# Nanobody design against a RelE/ParE family toxin

This site posed a mixed chemical problem: a binder had to pair with the backbone of an exposed strand, cover nonpolar side chains beside it, and accommodate the amides and acids of a neighbouring helix. The target was a type II toxin-antitoxin system RelE/ParE family toxin from Aneurinibacillus aneurinilyticus. All structures and binding effects described here were computed and would need experimental confirmation.

Target sequence: MPVAVQWDNKAIKDRDALISDKKLTEQQINDAAADVWNWANQQPYDPGRKPHKLKGKLEGYIGFHINGPYVFILLQESTTITIVRVGDYH

Starting nanobody: QVQLVESGGGLVQAGASLRLSCAASGSISSASIFRAGWYRQAPGKQRELVAAINWNSGGTNYADSVKGRFTISRDRAKNMVYLQMNSLKPEDTAVYYCNFILTERRYISGSWGQGTQVTVSS

In silico complex, binder last:
Amino acid sequence: MPVAVQWDNKAIKDRDALISDKKLTEQQINDAAADVWNWANQQPYDPGRKPHKLKGKLEGYIGFHINGPYVFILLQESTTITIVRVGDYH
Amino acid sequence: QVQLVESGGGLVQAGASLRLSCAASGSISSASIFRAGWYRQAPGKQRELVAAINWNSGGTNYADSVKGRFTISRDRAKNMVYLQMNSLKPEDTAVYYCNFILTERRYISGSWGQGTQVTVSS
């Protein structure tokens, strides 16, 4: 079964705000979101996404690069990846 | 369930052109196509991105090895994506797969075609 990929409501608000503030383009977000699906389903993706386990307050989540300092914060479960936040997380 | 039908592959001489087509059909009624692309896999190599197009904006992305020779395009009314391949080289020999990424409300899903063989002889 393919791994499902979905947006959390908070991530949708993050995404829309970043587009409205011209920090990211819709195309940059769409390209990265498509790569979450590809990565989750063992398909080729842009290696610049650099999926990596996060530490500290975000331990248990995965960082996934979009453009510049901006990342998706992902929650990985057995059959589902959820995009939980979008932003500049250091 | 979305079904992808690829066509246009074949055996050609170096320097020739081919045009690949891929149609998305099936249960794609209210689902939004988000991104379409072409990938390829040569024997003994991993599948690699060749070209992708953002469905709404038309923004494109190409592998360096095909820039200037290949052009991706889409027909939003027909749910089709195309790859025009010019100045073909033997190193373009591969199985070419189309890929559609769809979004509906908050879900992102992907589908792949069966692949079409492109063989370029010297």
């Amino acid at each position: 079964m393919p791994v499902a990929v979905q947006w959390d409501n908070k991530a949708i608000k993050d995404r829309d705000a970043l587009i409205s503030d011209k920090k990211l383009t819709e195309q940059q977000i769409n390209d990265a979101a498509a790569d979450v699906w590809n990565w989750a389903n063992q398909q080729p993706y842009d290696p610049g996404r650099k999926p990596h386990k996060l530490k500290g307050k975000l331990e248990g989540y995965i960082g996934f690069h979009i453009n510049g300092p901006y990342v998706f914060i992902l929650l990985q479960e057995s059959t589902t990846i959820t995009i939980v936040r979008v932003g500049d997380y250091h | 369930q979305v079904q992808l039908v690829e066509s246009g592959g074949g055996l050609v001489q170096a320097g020739a052109s081919l045009r690949l087509s891929c149609a998305a059909s099936g249960s794609i009624s209210s689902a939004s196509i988000f991104r379409a692309g072409w990938y390829r896999q040569a024997p003994g190599k991993q599948r690699e991105l060749v070209a992708a197009i953002n469905w709404n904006s038309g923004g494109t992305n190409y592998a360096d090895s095909v820039k200037g020779r290949f052009t991706i395009s889409r027909d939003r009314a027909k749910n089709m994506v195309y790859l025009q391949m010019n100045s073909l080289k033997p190193e373009d020999t591969a199985v070419y797969y189309c890929n559609f990424i769809l979004t509906e409300r908050r879900y992102i899903s992907g589908s792949w075609g069966q692949g079409t063989q492109v063989t370029v002889s010297s």

Numbering runs sequentially along each chain and follows no antibody scheme. Every replacement was made in the binder, on the best design so far, called the parent sequence.

Candidate 1. Gly59Tyr changed a CDR2 residue with no steady contact, and Arg106Phe a CDR3 residue that hydrogen-bonded to target Asn9 and the Trp7 backbone. This binder was predicted to hold the target more loosely than the parent sequence. Phe106 kept the backbone pairing with Trp7 and packed against Ile12, while Tyr59 found no partner. Losing arginine's side-chain hydrogen bonds may have been the cost.

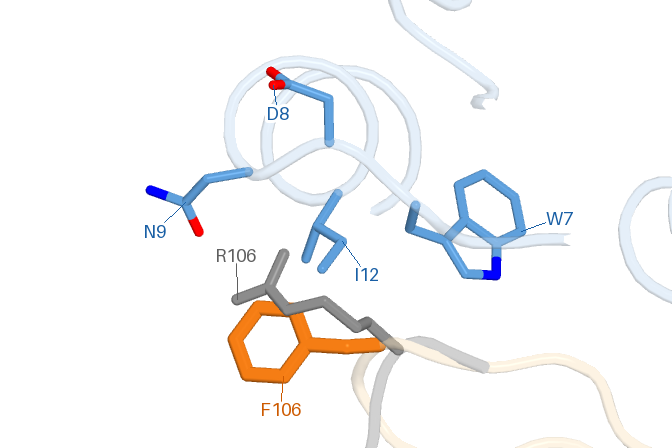
Arg106Phe near target Trp7, Asp8, Asn9 and Ile12, with the old side chain gray, the new one orange and target residues blue. Each close-up shows one of several predicted models, with close polar atoms joined by dashes; the text counts only contacts that most of the models share.

Candidate 2. Phe34Tyr altered a CDR1 ring resting on target Asn30. Ile108Lys altered a CDR3 residue that paired with the backbone of target Val5 and packed against Val5, Trp7, Ala33 and Trp37. Together they made predicted binding much weaker, and no reliable pose emerged. A charge in that nonpolar cluster was plausibly costly, though the tyrosine could also have contributed.

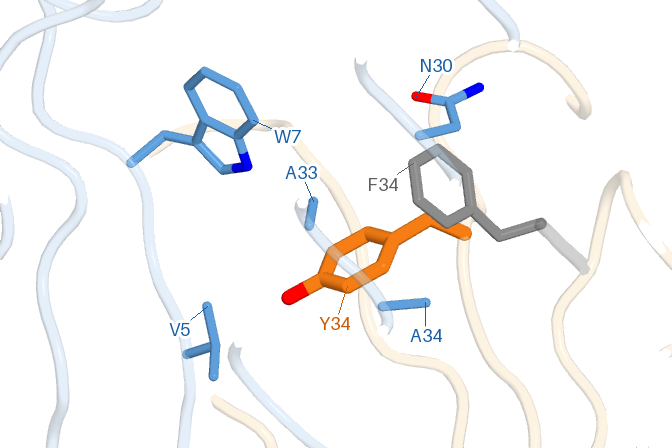
Phe34Tyr with target Val5, Trp7, Asn30, Ala33 and Ala34.

Candidate 3. Ile108Leu reshaped the side chain in the same cluster, and Gly110Ser enlarged a CDR3 residue that grazed target Trp37. Computed binding strength was far below that of the parent sequence, with no dependable placement on the target. Either leucine's different branching or the loss of glycine's flexibility might have disturbed the loop.

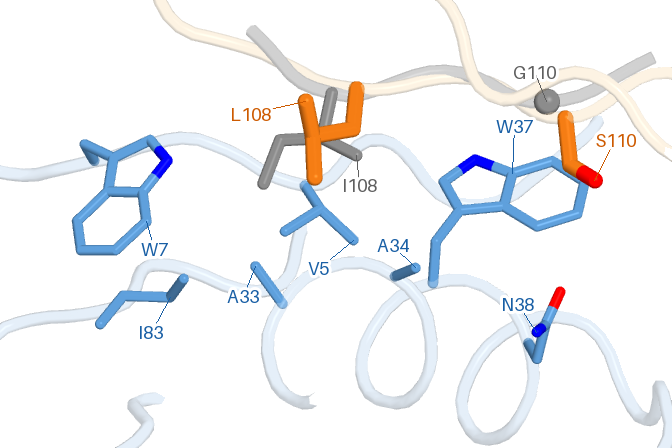
Ile108Leu and Gly110Ser with target Val5, Trp7, Ala33, Ala34, Trp37, Asn38 and Ile83.

Candidate 4. Phe34Asp removed the ring on target Asn30, and Tyr107Leu removed a CDR3 ring lying against target Gln6. The resulting binder was predicted to bind more tightly and became the parent sequence. Asp34 still packed on Asn30, while Leu107 only brushed target Ala4, Val5 and Gln6. Binder Asn56 gained a hydrogen bond to target Glu26 and Arg106 settled against Trp7, although Ile101 lost contact with Trp37. The gain may have come from this resettling.

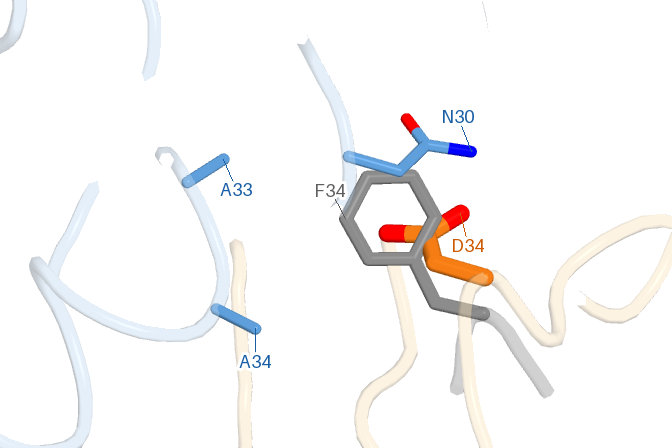
Phe34Asp with target Asn30, Ala33 and Ala34.

Candidate 5. Asn54Thr and Asn56Ser shortened the CDR2 residues that packed on target Gln27 and hydrogen-bonded to Glu26, respectively. The pair weakened modelled binding. Both new side chains made only glancing contact with the helix, suggesting that they lacked asparagine's reach.

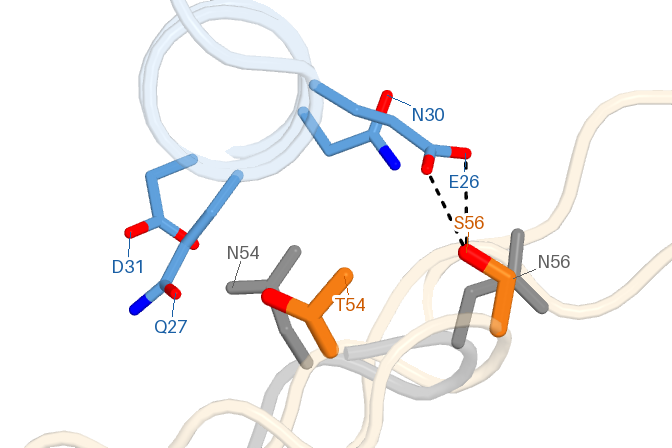
Asn54Thr and Asn56Ser with target Glu26, Gln27, Asn30 and Asp31.

Candidate 6. Ile101Phe enlarged a CDR3 residue touching target Ala34. Arg106Lys changed the residue that bonded to the target's Trp7 backbone and packed on Trp7 and Ile12. Predicted binding strength rose far above that of the parent sequence, and both replacements were carried forward. Phe101 reached Trp37 as well as Ala34. Lys106 kept the backbone pairing and packing, trading an additional bond to the Trp7 backbone for one to Asn9, and binder Asn54 gained hydrogen bonds to target Glu26 and Asn30. Fuller nonpolar coverage and a well-placed amine could both have helped.

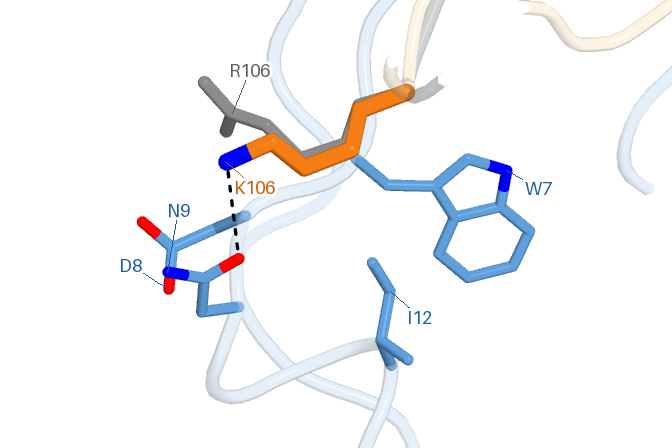
Arg106Lys with target Trp7, Asp8, Asn9 and Ile12.

Candidate 7. Ile108Phe alone put a ring where isoleucine packed on target Val5, Trp7 and Trp37. This binder was expected to bind far more loosely. Phe108 kept the Val5 and Trp37 contacts but left Trp7 for Ala33 and Ala34. Binder Arg35 gained packing on target Asn30 as Asp34 lost it, and Asn56 lost its bond to Glu26. The ring probably fitted the cluster poorly and displaced the other loops.

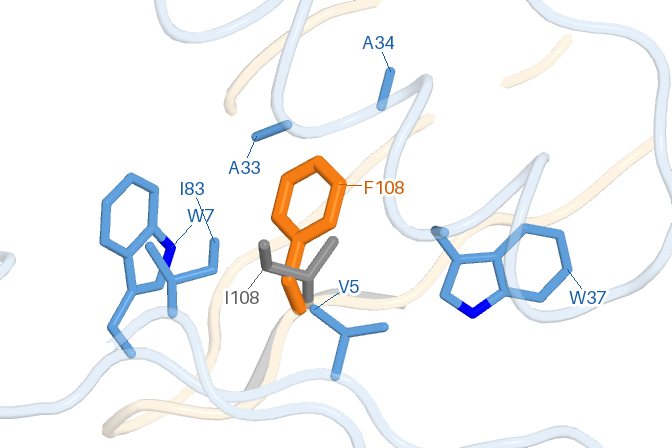
Ile108Phe with target Val5, Trp7, Ala33, Ala34, Trp37 and Ile83.

Candidate 8. Gly59Ser added a small side chain where CDR2 skimmed target Gln27. It made no appreciable difference to predicted binding and was not kept. Ser59 packed on Gln27, but this peripheral contact apparently contributed little.

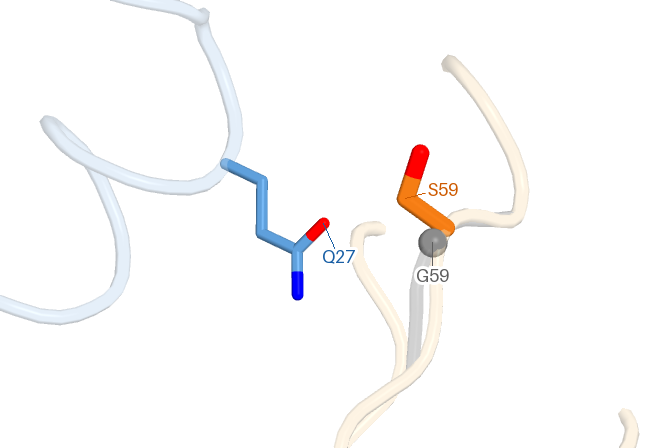
Gly59Ser with target Gln27.

Candidate 9. Lys106Glu reversed the charge beside target Trp7, Asn9 and Ile12, and Ile108Tyr changed the residue against Val5, Trp7 and Trp37. Estimated binding strength fell far below that of the parent sequence, and the pose became uncertain. Tyrosine probably shared phenylalanine's poor fit at 108, so the charge reversal could not be judged separately.

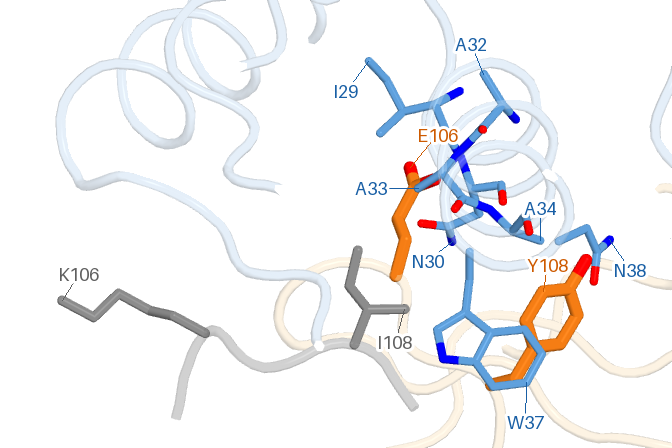
Ile108Tyr and Lys106Glu, with the variant laid onto the earlier design's pose, alongside target Ile29, Asn30, Ala32, Ala33, Ala34, Trp37 and Asn38.

Candidate 10. Leu107Ile changed the residue on target Gln6, and Ile108Met its neighbour in the nonpolar cluster. This binder was predicted to bind about as tightly as the parent sequence, which was retained. Ile107 merely brushed Val5 and Gln6. Met108 kept the backbone pairing and packed on Val5, Ala33 and Trp37, while binder Asp34 lost its packing on target Asn30. A flexible nonpolar chain could apparently adapt to the space, even without touching Trp7.

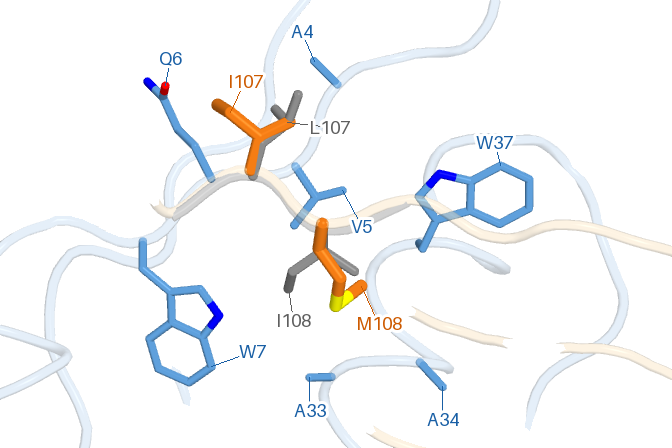
Ile108Met and Leu107Ile with target Ala4, Val5, Gln6, Trp7, Ala33, Ala34 and Trp37.

Candidate 11. Asn54Tyr replaced an amide bonded to target Glu26 and Asn30, and Asn56Phe one bonded to Glu26. The pair made computed binding much weaker. Tyr54 packed on Gln27 and bonded to Asp31, but Phe56 had no lasting contact. Binder Asp34 and Thr60 lost backbone hydrogen bonds to target Asn30 and Gln27, and Arg35 left Ala34. The rings likely disrupted the polar network along the helix.

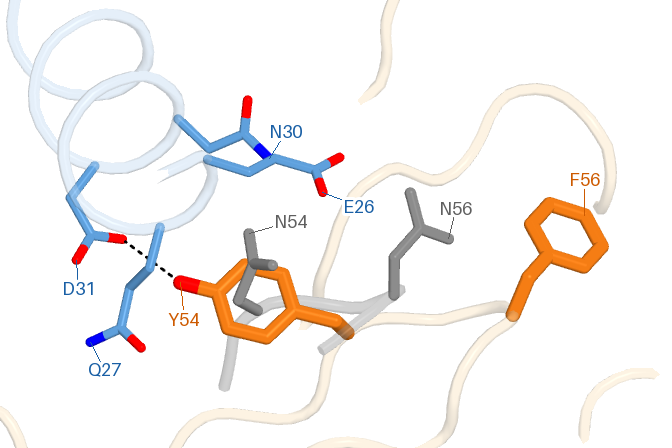
Asn54Tyr and Asn56Phe with target Glu26, Gln27, Asn30 and Asp31.

Candidate 12. Ser57Asn changed a CDR2 residue lightly touching target Glu26 and Gln27, and Gly110Lys the glycine beside target Trp37. Predicted binding strength was much lower than for the parent sequence. The binder shifted, leaving Asn57 without a steady partner and Lys110 just reaching target Pro44. Binder Asp34 and Arg35 lost their hold on target Asn30 and Ala34. Lysine may have needed more room than the original pose allowed.

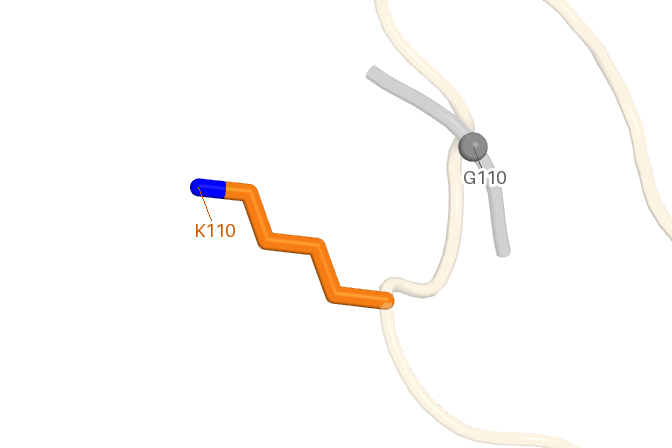
Gly110Lys, with the old binder laid onto the new pose and no target residue close enough to be drawn.

Candidate 13. Ser57Val changed the same lightly engaged serine, and Lys106Tyr the lysine that packed on target Trp7 and Ile12 and bonded to Asn9. This binder was modelled as binding far more loosely. Val57 only grazed Glu26, and binder Asn54 lost its bond to that residue. Tyr106 kept the backbone pairing and Ile12 contact but lost the Asn9 bond and Trp7 packing. As in candidate 1, a ring seemed a poor substitute for a long basic chain, though neither test isolated it.

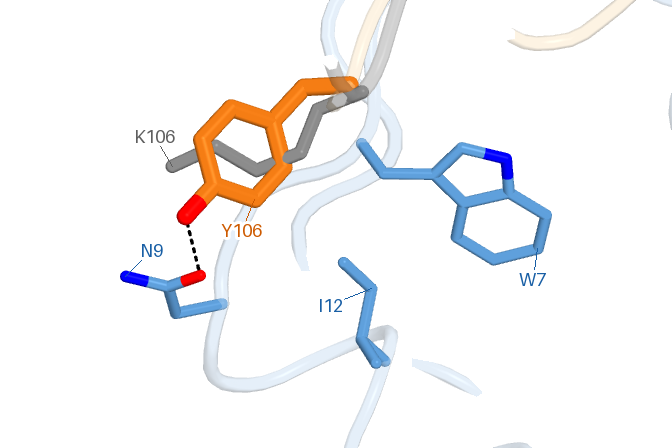
Lys106Tyr with target Trp7, Asn9 and Ile12.

Candidate 14. Asp34Phe restored the original CDR1 residue where aspartate packed on target Asn30 and made a backbone hydrogen bond to it. This strengthened predicted binding and gave a new parent sequence. Phe34 covered both Asn30 and Ala34, which apparently outweighed losing that bond and the one from binder Asn54 to target Glu26. In hindsight, candidate 4 may have owed its gain to Tyr107Leu, although the background had since changed.

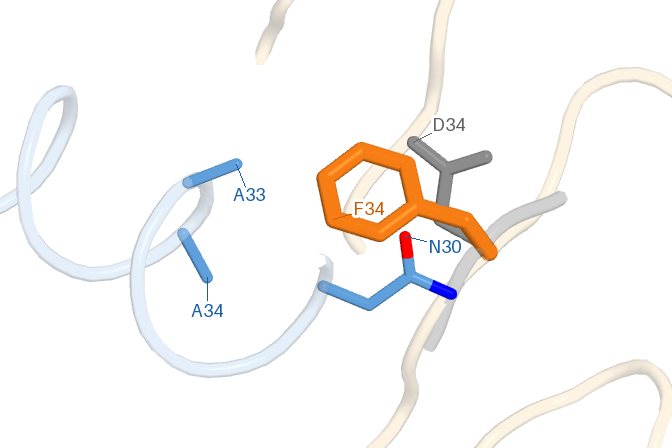
Asp34Phe with target Asn30, Ala33 and Ala34.

Candidate 15. Phe34Tyr added a hydroxyl to the ring on target Asn30 and Ala34. Computed binding strength dropped far below that of the parent sequence. Tyr34 kept only the Asn30 contact, and binder Leu107 came away from target Gln6. Since polar aspartate had been workable here, the problem was probably the hydroxyl's placement at the tip of a rigid ring.

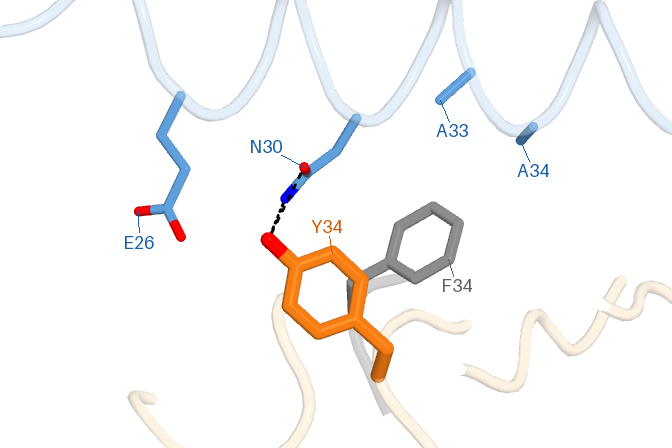
Phe34Tyr with target Glu26, Asn30, Ala33 and Ala34.

Candidate 16. Asn56Ser shortened the residue bonded to target Glu26, and Gly110Tyr placed a ring beside target Trp37. This binder was predicted to bind much more loosely. Ser56 still bonded to Glu26, Tyr110 packed on Trp37, and Ile108 gained contact with Ala33. However, binder Asn54 and Leu107 lost their links to target Asn30 and Gln6. With the Glu26 bond intact, crowding at 110 was the likelier cause.

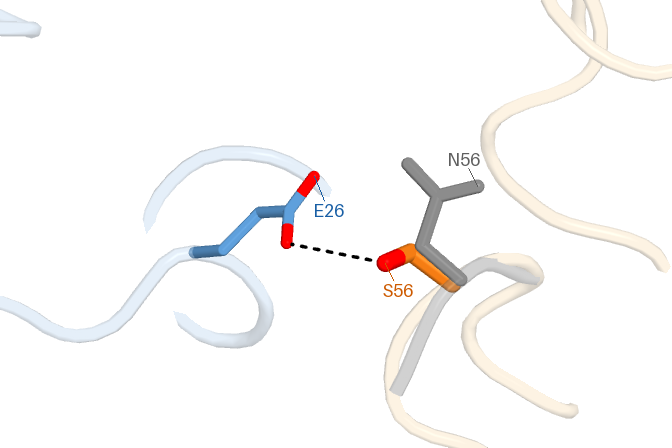
Asn56Ser with target Glu26.

Candidate 17. Asn61Ser shortened a CDR2 residue bonded to target Asp31, and Ile108Thr put a hydroxyl among target Val5, Trp7 and Trp37. Together they made expected binding far weaker. Ser61 lost contact, and binder Asn54 lost its bond to target Asn30. Thr108 stayed on Val5 and hydrogen-bonded to Trp7, but packed on neither tryptophan. The new bond probably could not offset the lost packing and polar contacts.

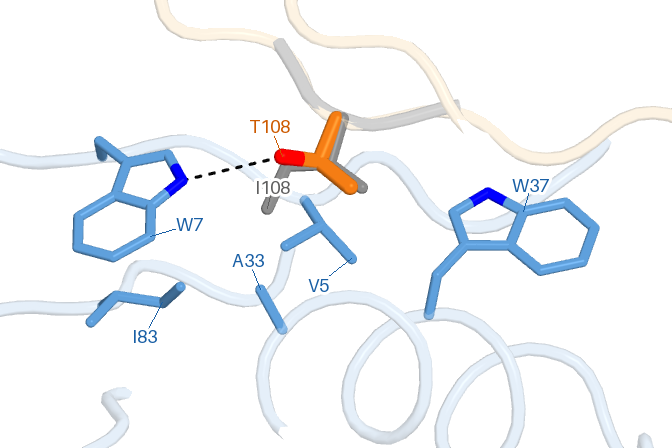
Ile108Thr with target Val5, Trp7, Ala33, Trp37 and Ile83.

Candidate 18. Leu107Ile alone changed the branching of the side chain on target Gln6. Predicted binding strength was about level with the parent sequence, which stayed in place. Ile107 only skimmed Val5 and Gln6, while binder Asn54 lost its bond to target Asn30 and Lys106 its packing on Trp7. These contacts were apparently not decisive here.

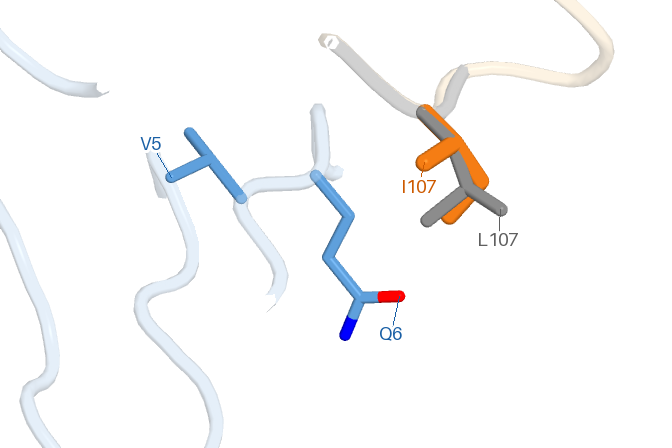
Leu107Ile with target Val5 and Gln6.

The best design was candidate 14, which differed from the start by Ile101Phe, Arg106Lys and Tyr107Leu. It had a confidently modelled interface and was predicted to bind far more strongly than the starting nanobody.

Final sequence: QVQLVESGGGLVQAGASLRLSCAASGSISSASIFRAGWYRQAPGKQRELVAAINWNSGGTNYADSVKGRFTISRDRAKNMVYLQMNSLKPEDTAVYYCNFFLTERKLISGSWGQGTQVTVSS

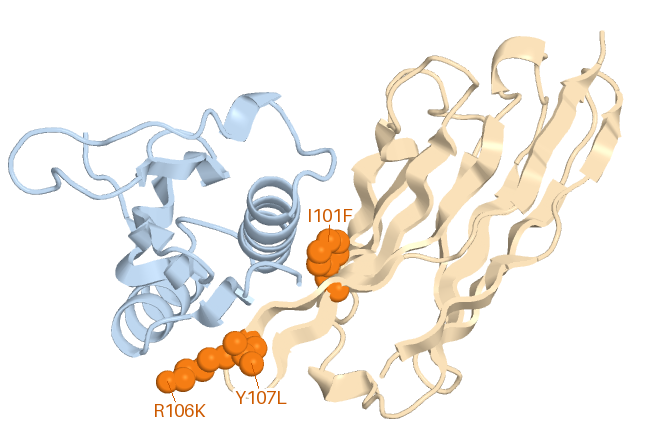
The whole final complex, with the target pale blue, the binder pale orange and side chains that differ from the start as orange spheres.

Against this target, the predictions favored a CDR3 whose backbone paired with target Val5 and Trp7 through binder positions 108 and 106. Position 108 suited isoleucine, or methionine, against target Val5 and Trp37. Position 106 suited a long basic chain reaching target Asn9, best seen as lysine alongside Phe101, which covered target Ala34 and Trp37. Leucine or isoleucine served at 107. Along the helix, the predictions favored binder Phe34 over target Asn30 and Ala34, and binder asparagines 54, 56 and 61 bonding to target Asn30, Glu26 and Asp31. Binder Arg35 formed a salt bridge with Asp31, though it was never varied.

The clearest replacements to avoid were phenylalanine at 108 and tyrosine at 34, each strongly disfavored on its own. Paired replacements also argued, less conclusively, against leucine or polar side chains at 108, rings or an acid at 106, rings at 54 and 56, and anything larger than glycine at 110.